Student: The target is a DNA polymerase Y family protein from Rhodobacterales, possibly a single domain: MAMRGWHMLREEGALTMARQLPVRFDLCASAAFPPARKGRLALQIRQDLWRMLQDLRGFSPVIRVEEEGQGLRVSAGGRAAAPFPRLDCEARIAALLTSPVHRARWLARARIEGLA

The starting binder is an antibody Fv: VH: EVQLVQSGAEVKKPGSSVKVSCKASGGTFDRYYWSWVRQAPGQGLEWMGGIFSIYGIANYAQKFQGRVTITADESTSTAYMELSSLRSEDTAVYYCAREGDTEDEDGLDSWGQGTLVTVSS VL: NFMLTQPHSVSESPGKTVTISCTRSSGSITIAYVYWYQQRPGSAPTTVIYRDNNRSSGVPDRFSGSIDSSSNSASLTISGLKTEDEADYYCQSYDFTPNVRVFGGGTKLTVL

Here is the predicted structure of the unmutated complex.
Amino acid sequence: MAMRGWHMLREEGALTMARQLPVRFDLCASAAFPPARKGRLALQIRQDLWRMLQDLRGFSPVIRVEEEGQGLRVSAGGRAAAPFPRLDCEARIAALLTSPVHRARWLARARIEGLA
Amino acid sequence: EVQLVQSGAEVKKPGSSVKVSCKASGGTFDRYYWSWVRQAPGQGLEWMGGIFSIYGIANYAQKFQGRVTITADESTSTAYMELSSLRSEDTAVYYCAREGDTEDEDGLDSWGQGTLVTVSS
Amino acid sequence: NFMLTQPHSVSESPGKTVTISCTRSSGSITIAYVYWYQQRPGSAPTTVIYRDNNRSSGVPDRFSGSIDSSSNSASLTISGLKTEDEADYYCQSYDFTPNVRVFGGGTKLTVL
Repeated sequence: MAMRGWHMLREEGALTMARQLPVRFDLCASAAFPPARKGRLALQIRQDLWRMLQDLRGFSPVIRVEEEGQGLRVSAGGRAAAPFPRLDCEARIAALLTSPVHRARWLARARIEGLA
Repeated sequence: EVQLVQSGAEVKKPGSSVKVSCKASGGTFDRYYWSWVRQAPGQGLEWMGGIFSIYGIANYAQKFQGRVTITADESTSTAYMELSSLRSEDTAVYYCAREGDTEDEDGLDSWGQGTLVTVSS
Repeated sequence: NFMLTQPHSVSESPGKTVTISCTRSSGSITIAYVYWYQQRPGSAPTTVIYRDNNRSSGVPDRFSGSIDSSSNSASLTISGLKTEDEADYYCQSYDFTPNVRVFGGGTKLTVL
């Protein structure tokens, strides 16, 4: 009996959350973020990414959060069955990652608390 | 599990507006996407639009853009669809439907009972 | 901007098998998942098949869904047909440009 779950891959300065392995981006968009808890940020973005693309055949989401400068770079997307409207889907992901309403909620849930 | 209860039938005159409510009970409201689907007499299902309640962001089918407004009130667990500038061809049963949880792969898994809106002079 | 075309009606005897087709007019059926809804007279629709071939909870395994890329269509197959299966059936898919759900025209299934 397989549990439905997500793979959490931790590397030096990076976290990748993926539904299936190996990690593959057939579609991808990225944006810069301020410092945040990587796992929590990935979880928040994953929920909205899934809601957006769940009807895309074969969509298997990937969220990658990397340290970049004083903040983070988030790459969101994943696998999809070909053919699909890649440019349109990537534009939607890019718009999601830069949406002020979404960013505010994600960062509130991923806020870095003191030394705890 | 979750039950969706819609407001009652309405009779409207051409050029007026109607606002249909859809109250959810037995579950959390804020994480759901709410779709509105209508069905004219003897016709098929037609998607009108939907809203992701936690963000208050709605999207609409192009046919209804400019005439439909979809909103949600988290405090009362209620979604609303308002259709303005009514015409006789807007006579239909209007359904709300909920998309399942974010981790589920089910489609529109719960439907309201429908609200008949009749537009006649 | 596509349509999903279904036969207006199909009929078959109890115990037999029926297949309801759903043909996409432009672009490939393989882009987005297909869903199937059942609607009995006077009732709201209910989901029977989600994401091409997965049965919703409580749906008997005699209901199945499939995709045929060569005919650009999806199909709902009901084997061991029962009188309670008499309903309207709608397919539905997603159009990413302009981000809308598209329903088929519906098929009335009669069980004689």

What does the site look like?

Tutor: I number each chain sequentially, marking heavy and light residues H: and L: and leaving target residues unprefixed. The light chain holds a target loop containing Asp55, Leu56 and Arg57, largely through CDR-L1 backbone hydrogen bonds, and also rests against Pro85. The heavy chain meets helices bearing Arg46, Asp48, Arg51 and Arg105. All structures and effects on binding here are computed by a model, not measured.

Student: What happens with L: isoleucine 29 to aspartate?

Tutor: L:Ile29, in CDR-L1, hydrogen-bonds to Arg57 through its backbone. The mutant underperforms the starting design in silico by a wide margin and is dropped. The model cannot place it reliably on the target, so there are no new contacts to interpret. Possibly a short, charged side chain is poorly tolerated near the nonpolar Phe84 and Pro85.

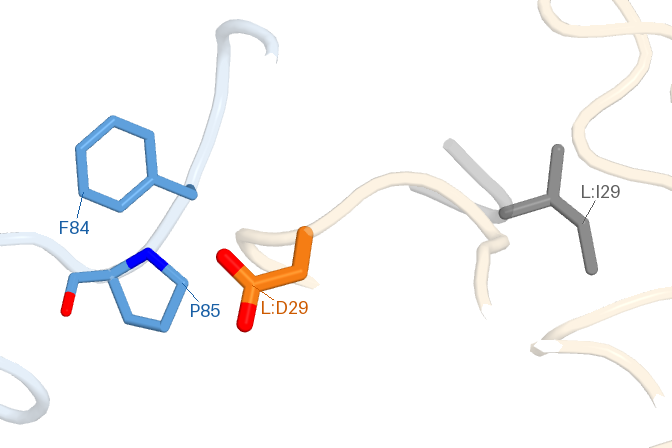
L: isoleucine 29 to aspartate is overlaid on the earlier pose near Phe84 and Pro85, with the old side chain gray, the new one orange and target residues blue. Throughout, dashed lines are the polar contacts of just the one model drawn; the text follows the consensus of the predictions, so the two can differ.

Student: And L: alanine 32 to phenylalanine?

Tutor: L:Ala32 also offers Arg57 a backbone hydrogen bond. This mutant outperforms the start in silico and becomes the baseline. The bond stays, and the ring lies against Asp55 and Leu56. Elsewhere, L:Phe96 trades Leu56 for Arg92, and H:Glu103 reaches Trp6. The ring probably covers loop surface that a methyl group cannot reach.

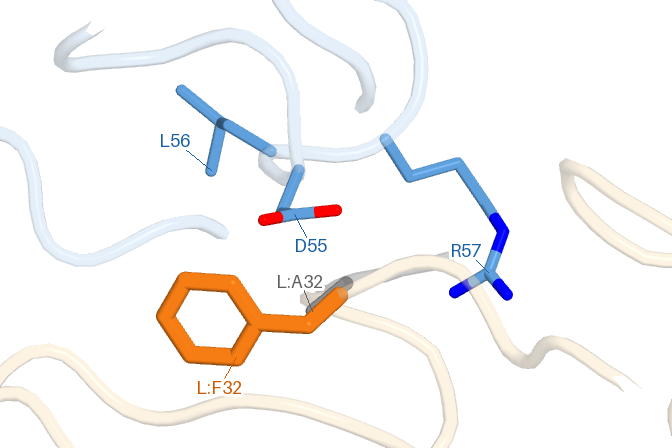
L: alanine 32 to phenylalanine is shown with Asp55, Leu56 and Arg57.

Student: What about H: phenylalanine 52 to aspartate?

Tutor: H:Phe52, in CDR-H2, leans against Arg51. The mutant outperforms the baseline in silico, so H:Asp52 is carried forward with L:Phe32. The contacts do not explain this: the packing disappears, and the carboxylate sits near the similarly charged Asp48. Longer-range attraction to this arginine-rich face might compensate, but no salt bridge from H:Asp52 appears.

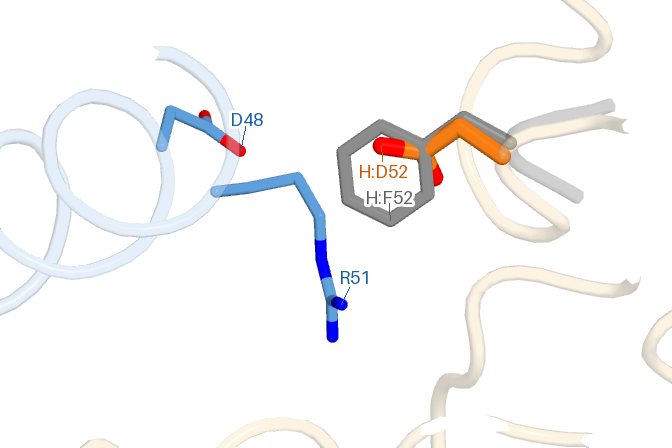
H: phenylalanine 52 to aspartate is shown with Asp48 and Arg51.

Student: How does L: isoleucine 31 to serine fare?

Tutor: L:Ile31 pairs backbone to backbone with Arg57 and packs against Pro85. In silico the mutant underperforms, so isoleucine stays. Serine keeps the backbone bond and adds a hydrogen bond to the backbone of Pro83, but gives up Pro85. L:Phe32 shifts from Asp55 to Pro85, while L:Tyr35 gains packing on Asp55 and H:Glu103 a salt bridge to Arg19. These additions seemingly cannot replace a branched hydrocarbon fitted against the proline ring.

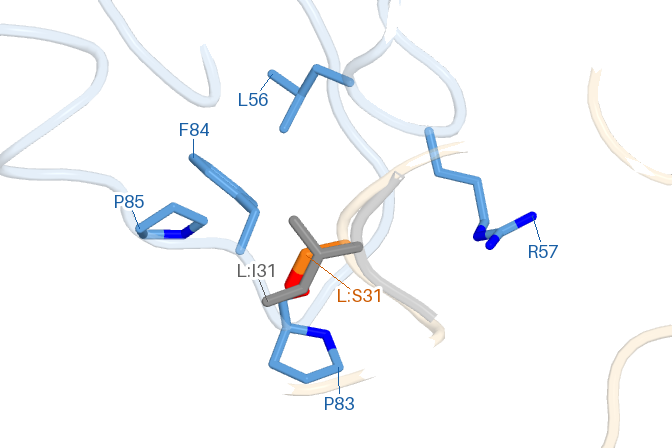
L: isoleucine 31 to serine is shown with Leu56, Arg57, Pro83, Phe84 and Pro85.

Student: What does H: isoleucine 54 to leucine do?

Tutor: H:Ile54, in CDR-H2, rests on Arg105. The mutant performs about like the baseline and is not adopted. Leucine makes the same contact, though L:Phe32 loses its packing on Asp55. Either isomer can apparently cover the arginine's hydrocarbon stem.

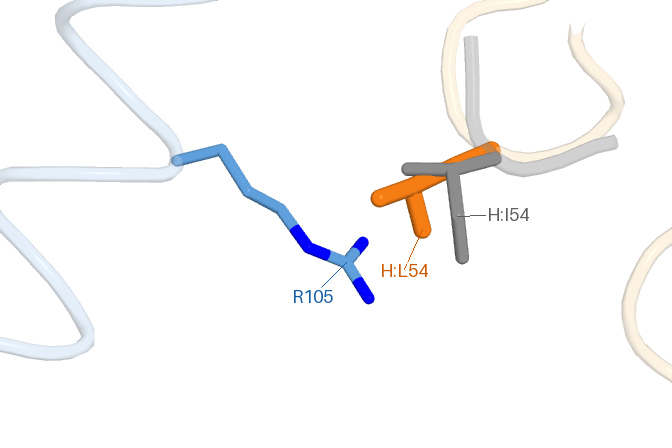
H: isoleucine 54 to leucine is shown beside Arg105.

Student: And L: tyrosine 94 to phenylalanine?

Tutor: L:Tyr94, in CDR-L3, sits against Asp55. The prediction is essentially unchanged, and tyrosine remains. Phenylalanine preserves the contact, suggesting that the hydroxyl contributes little.

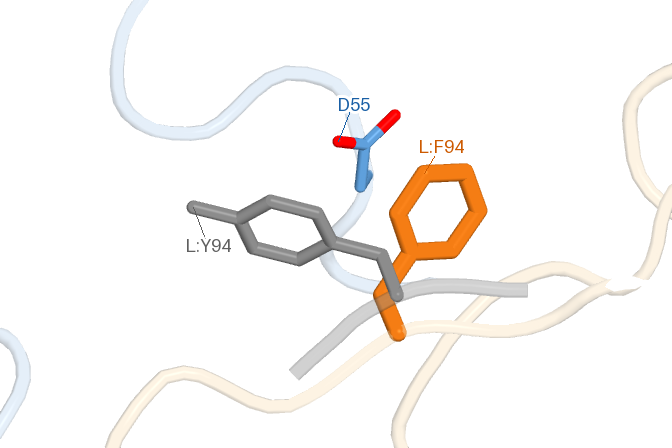
L: tyrosine 94 to phenylalanine is shown beside Asp55.

Student: What comes of H: threonine 102 to arginine?

Tutor: H:Thr102, in CDR-H3, has no consistent partner on the target. The mutant comes out level in silico, so the baseline holds. Arginine only grazes Trp50. The salt bridge with Arg19 passes from H:Asp104 to H:Glu103, which also hydrogen-bonds to Trp6. The loop seems to exchange contacts without net benefit.

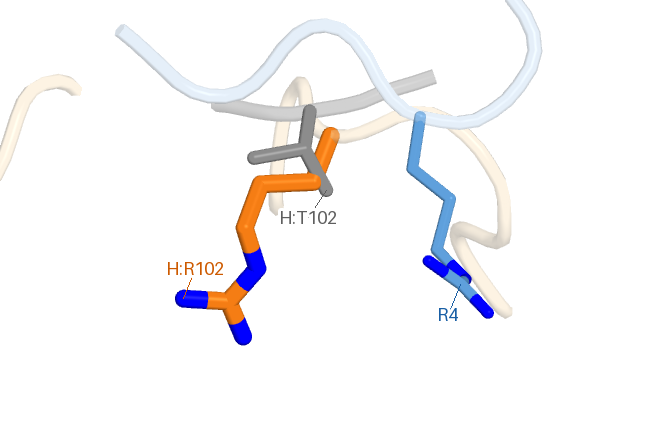
H: threonine 102 to arginine is shown with Arg4.

Student: How about L: threonine 30 to glutamate?

Tutor: L:Thr30 is another CDR-L1 residue whose backbone bonds to Arg57. This mutant roughly matches the baseline and is set aside. Glutamate keeps that bond and touches Pro83, while H:Glu103 pairs with Arg19. The new carboxylate forms no salt bridge with Arg57, so the backbone is probably what counts here.

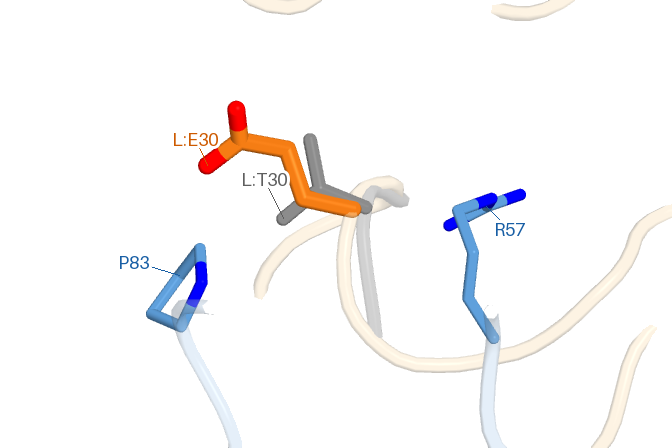
L: threonine 30 to glutamate is shown with Arg57 and Pro83.

Student: What if H: isoleucine 54 to leucine is combined with H: aspartate 101 to leucine?

Tutor: In the baseline, H:Ile54 touches Arg105, and H:Asp101, in CDR-H3, forms a salt bridge with Arg51. Together the mutations make little difference in silico, and neither is kept. H:Leu54 still meets Arg105, while H:Leu101 merely brushes Trp50. Arg51 loses both the bridge and its hydrogen bond to the H:Gly100 backbone, as H:Glu103 gains a bridge to Arg19. Those Arg51 contacts may be dispensable, or their loss may be offset.

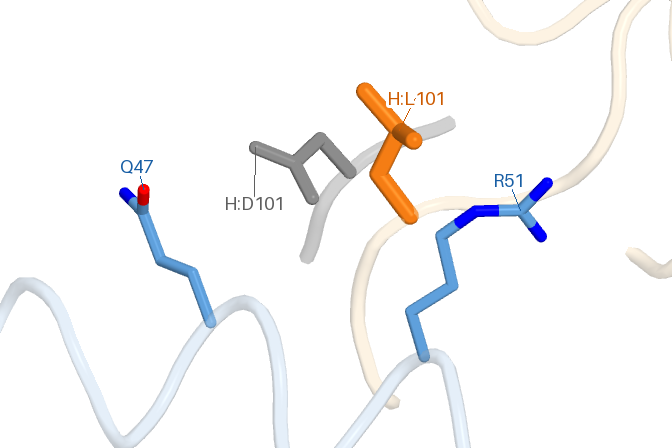
H: aspartate 101 to leucine is shown with Gln47 and Arg51.

Student: What about L: isoleucine 29 to glutamine?

Tutor: The original contact is again the backbone bond to Arg57. The mutant is on a par with the baseline, which stays. Glutamine retains the bond, although H:Glu103 loses its bridge to Arg46. Since a neutral polar residue is tolerated, aspartate's trouble probably comes from its charge or shorter shape more than from losing isoleucine.

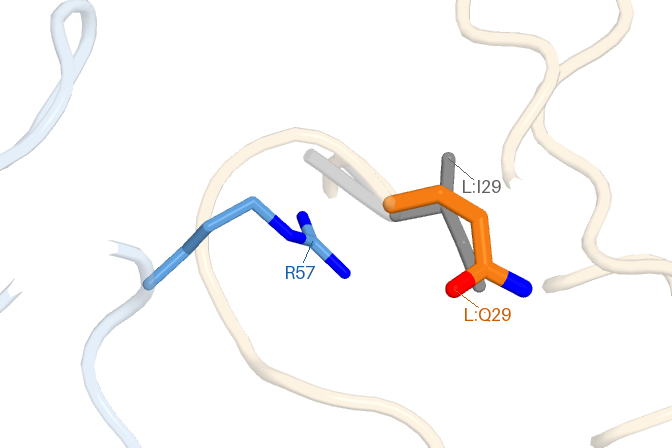
L: isoleucine 29 to glutamine is shown beside Arg57.

Student: And H: aspartate 101 to glutamine?

Tutor: This replaces the carboxylate that pairs with Arg51. Predicted binding hardly moves, and aspartate is retained. Glutamine makes only glancing contact with Trp50 and Arg51. As with leucine, losing the salt bridge costs little, perhaps because its attraction barely repays the cost of taking water away from both charges.

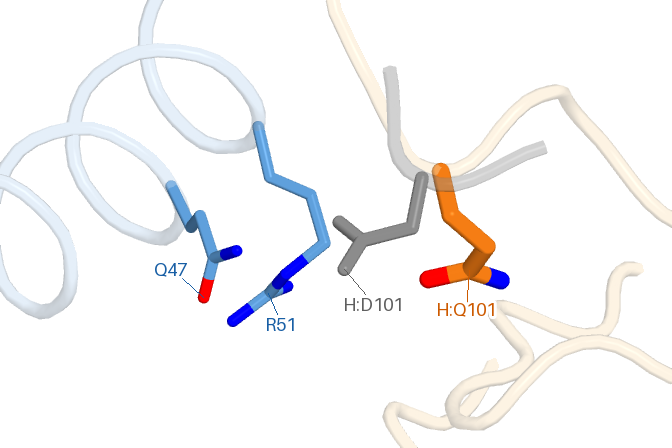
H: aspartate 101 to glutamine is shown with Gln47 and Arg51.

Student: How does L: threonine 30 to glycine do alongside L: isoleucine 31 to serine?

Tutor: Both original residues hold Arg57 through their backbones, and L:Ile31 also covers Pro85. The double mutant underperforms in silico and is discarded. Both backbone bonds survive, serine bonds to the Pro83 backbone, and L:Ile67 reaches Arg57. However, position 31 loses Pro85 and L:Phe32 loses Asp55, just as with serine alone. That mutation could account for the decline, leaving glycine's own effect unclear.

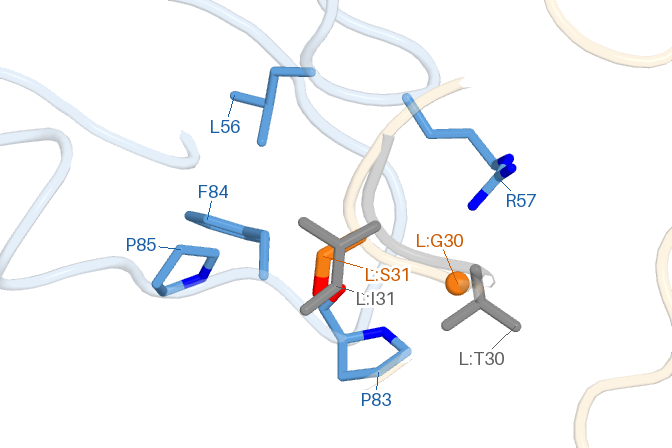
L: isoleucine 31 to serine and L: threonine 30 to glycine are shown with Leu56, Arg57, Pro83, Phe84 and Pro85.

Student: What about H: isoleucine 54 to leucine with H: glycine 107 to proline?

Tutor: H:Ile54 lies on Arg105, whereas H:Gly107, in CDR-H3, makes no lasting target contact. This pair outperforms the baseline in silico, and both mutations are carried forward. Leucine keeps Arg105, proline finds no regular partner either, and the H:Gly100 backbone bond to Arg51 disappears, so the contacts offer no explanation. Because leucine alone is neutral, proline may help by stiffening the loop, though without a proline-only mutant a joint effect remains possible.

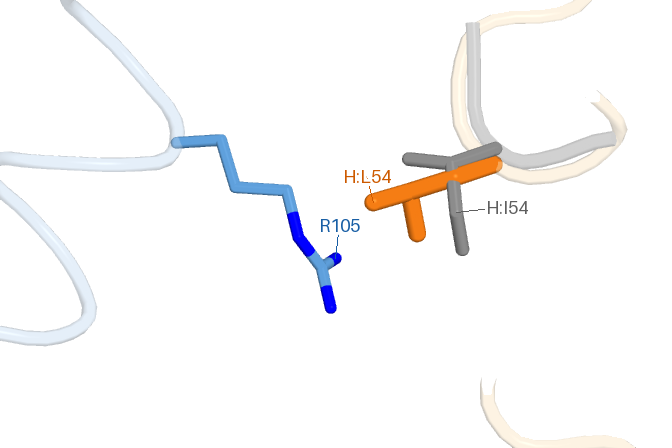
H: isoleucine 54 to leucine is shown with Arg105.

Student: And H: threonine 102 to aspartate?

Tutor: In this baseline, H:Thr102 just skims Trp50. The mutant ties in silico, so threonine stays. Aspartate makes only faint contact with Arg4, Arg46 and Trp50. Neither charge helps at this position, which suggests that it is peripheral.

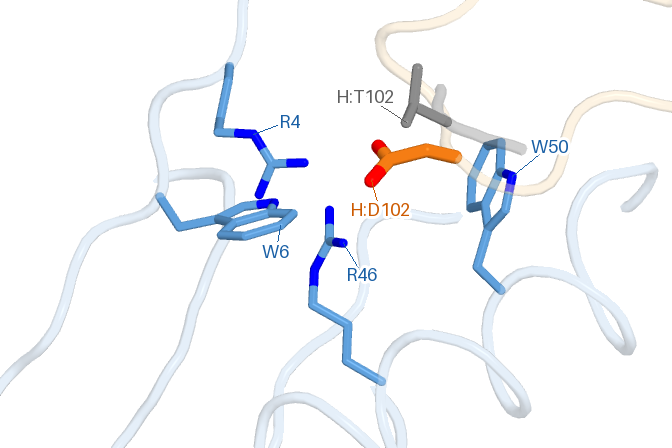
H: threonine 102 to aspartate is shown with Arg4, Trp6, Arg46 and Trp50.

Student: Which design is best overall?

Tutor: The one carrying L:Phe32, H:Asp52, H:Leu54 and H:Pro107, which far outperforms the start in silico and has a confidently predicted interface. Its sequence is: VH: EVQLVQSGAEVKKPGSSVKVSCKASGGTFDRYYWSWVRQAPGQGLEWMGGIDSLYGIANYAQKFQGRVTITADESTSTAYMELSSLRSEDTAVYYCAREGDTEDEDPLDSWGQGTLVTVSS VL: NFMLTQPHSVSESPGKTVTISCTRSSGSITIFYVYWYQQRPGSAPTTVIYRDNNRSSGVPDRFSGSIDSSSNSASLTISGLKTEDEADYYCQSYDFTPNVRVFGGGTKLTVL

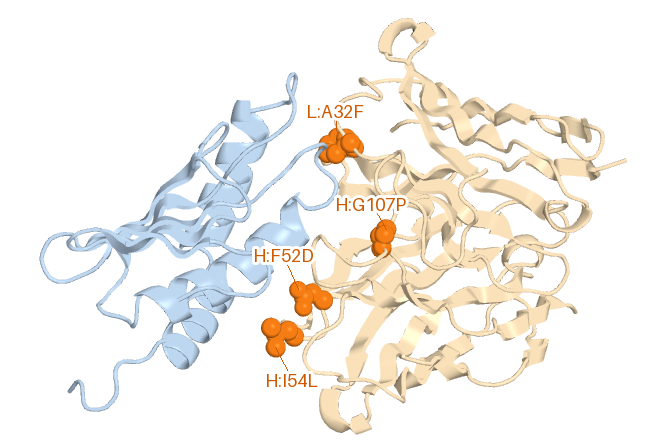
The whole final complex is shown with the target pale blue, the binder pale orange and side chains that differ from the start as orange spheres.

Student: So what does this target want from a binder?

Tutor: The predictions favor a CDR-L1 backbone that hydrogen-bonds along Asp55 to Gly58, supported by nonpolar and aromatic side chains: L:Ile31 on Pro85, and L:Phe32 and L:Tyr33 over Asp55 and Leu56. Around that core, L:Asp52 pairs with Arg57, L:Tyr35 and L:Arg101 engage Asp55, and L:Phe96 covers Leu53, Pro85, Cys89 and Arg92. H:Tyr55 nestles among Asp48, Val101, His102 and Arg105, while H:Glu103 bridges Arg19 and Arg46, and H:Asp104 also meets Arg19. Of these, only L: positions 31 and 32 are probed by mutation.

The predictions also prefer aspartate to phenylalanine at H: position 52, and favor H:Pro107 together with H:Leu54, for reasons the contacts leave open. They accept either aromatic residue tried at L: position 94 and varied side chains at H: positions 101 and 102. They argue against aspartate at L: position 29, and against trading the packing of L:Ile31 for serine's extra hydrogen bond.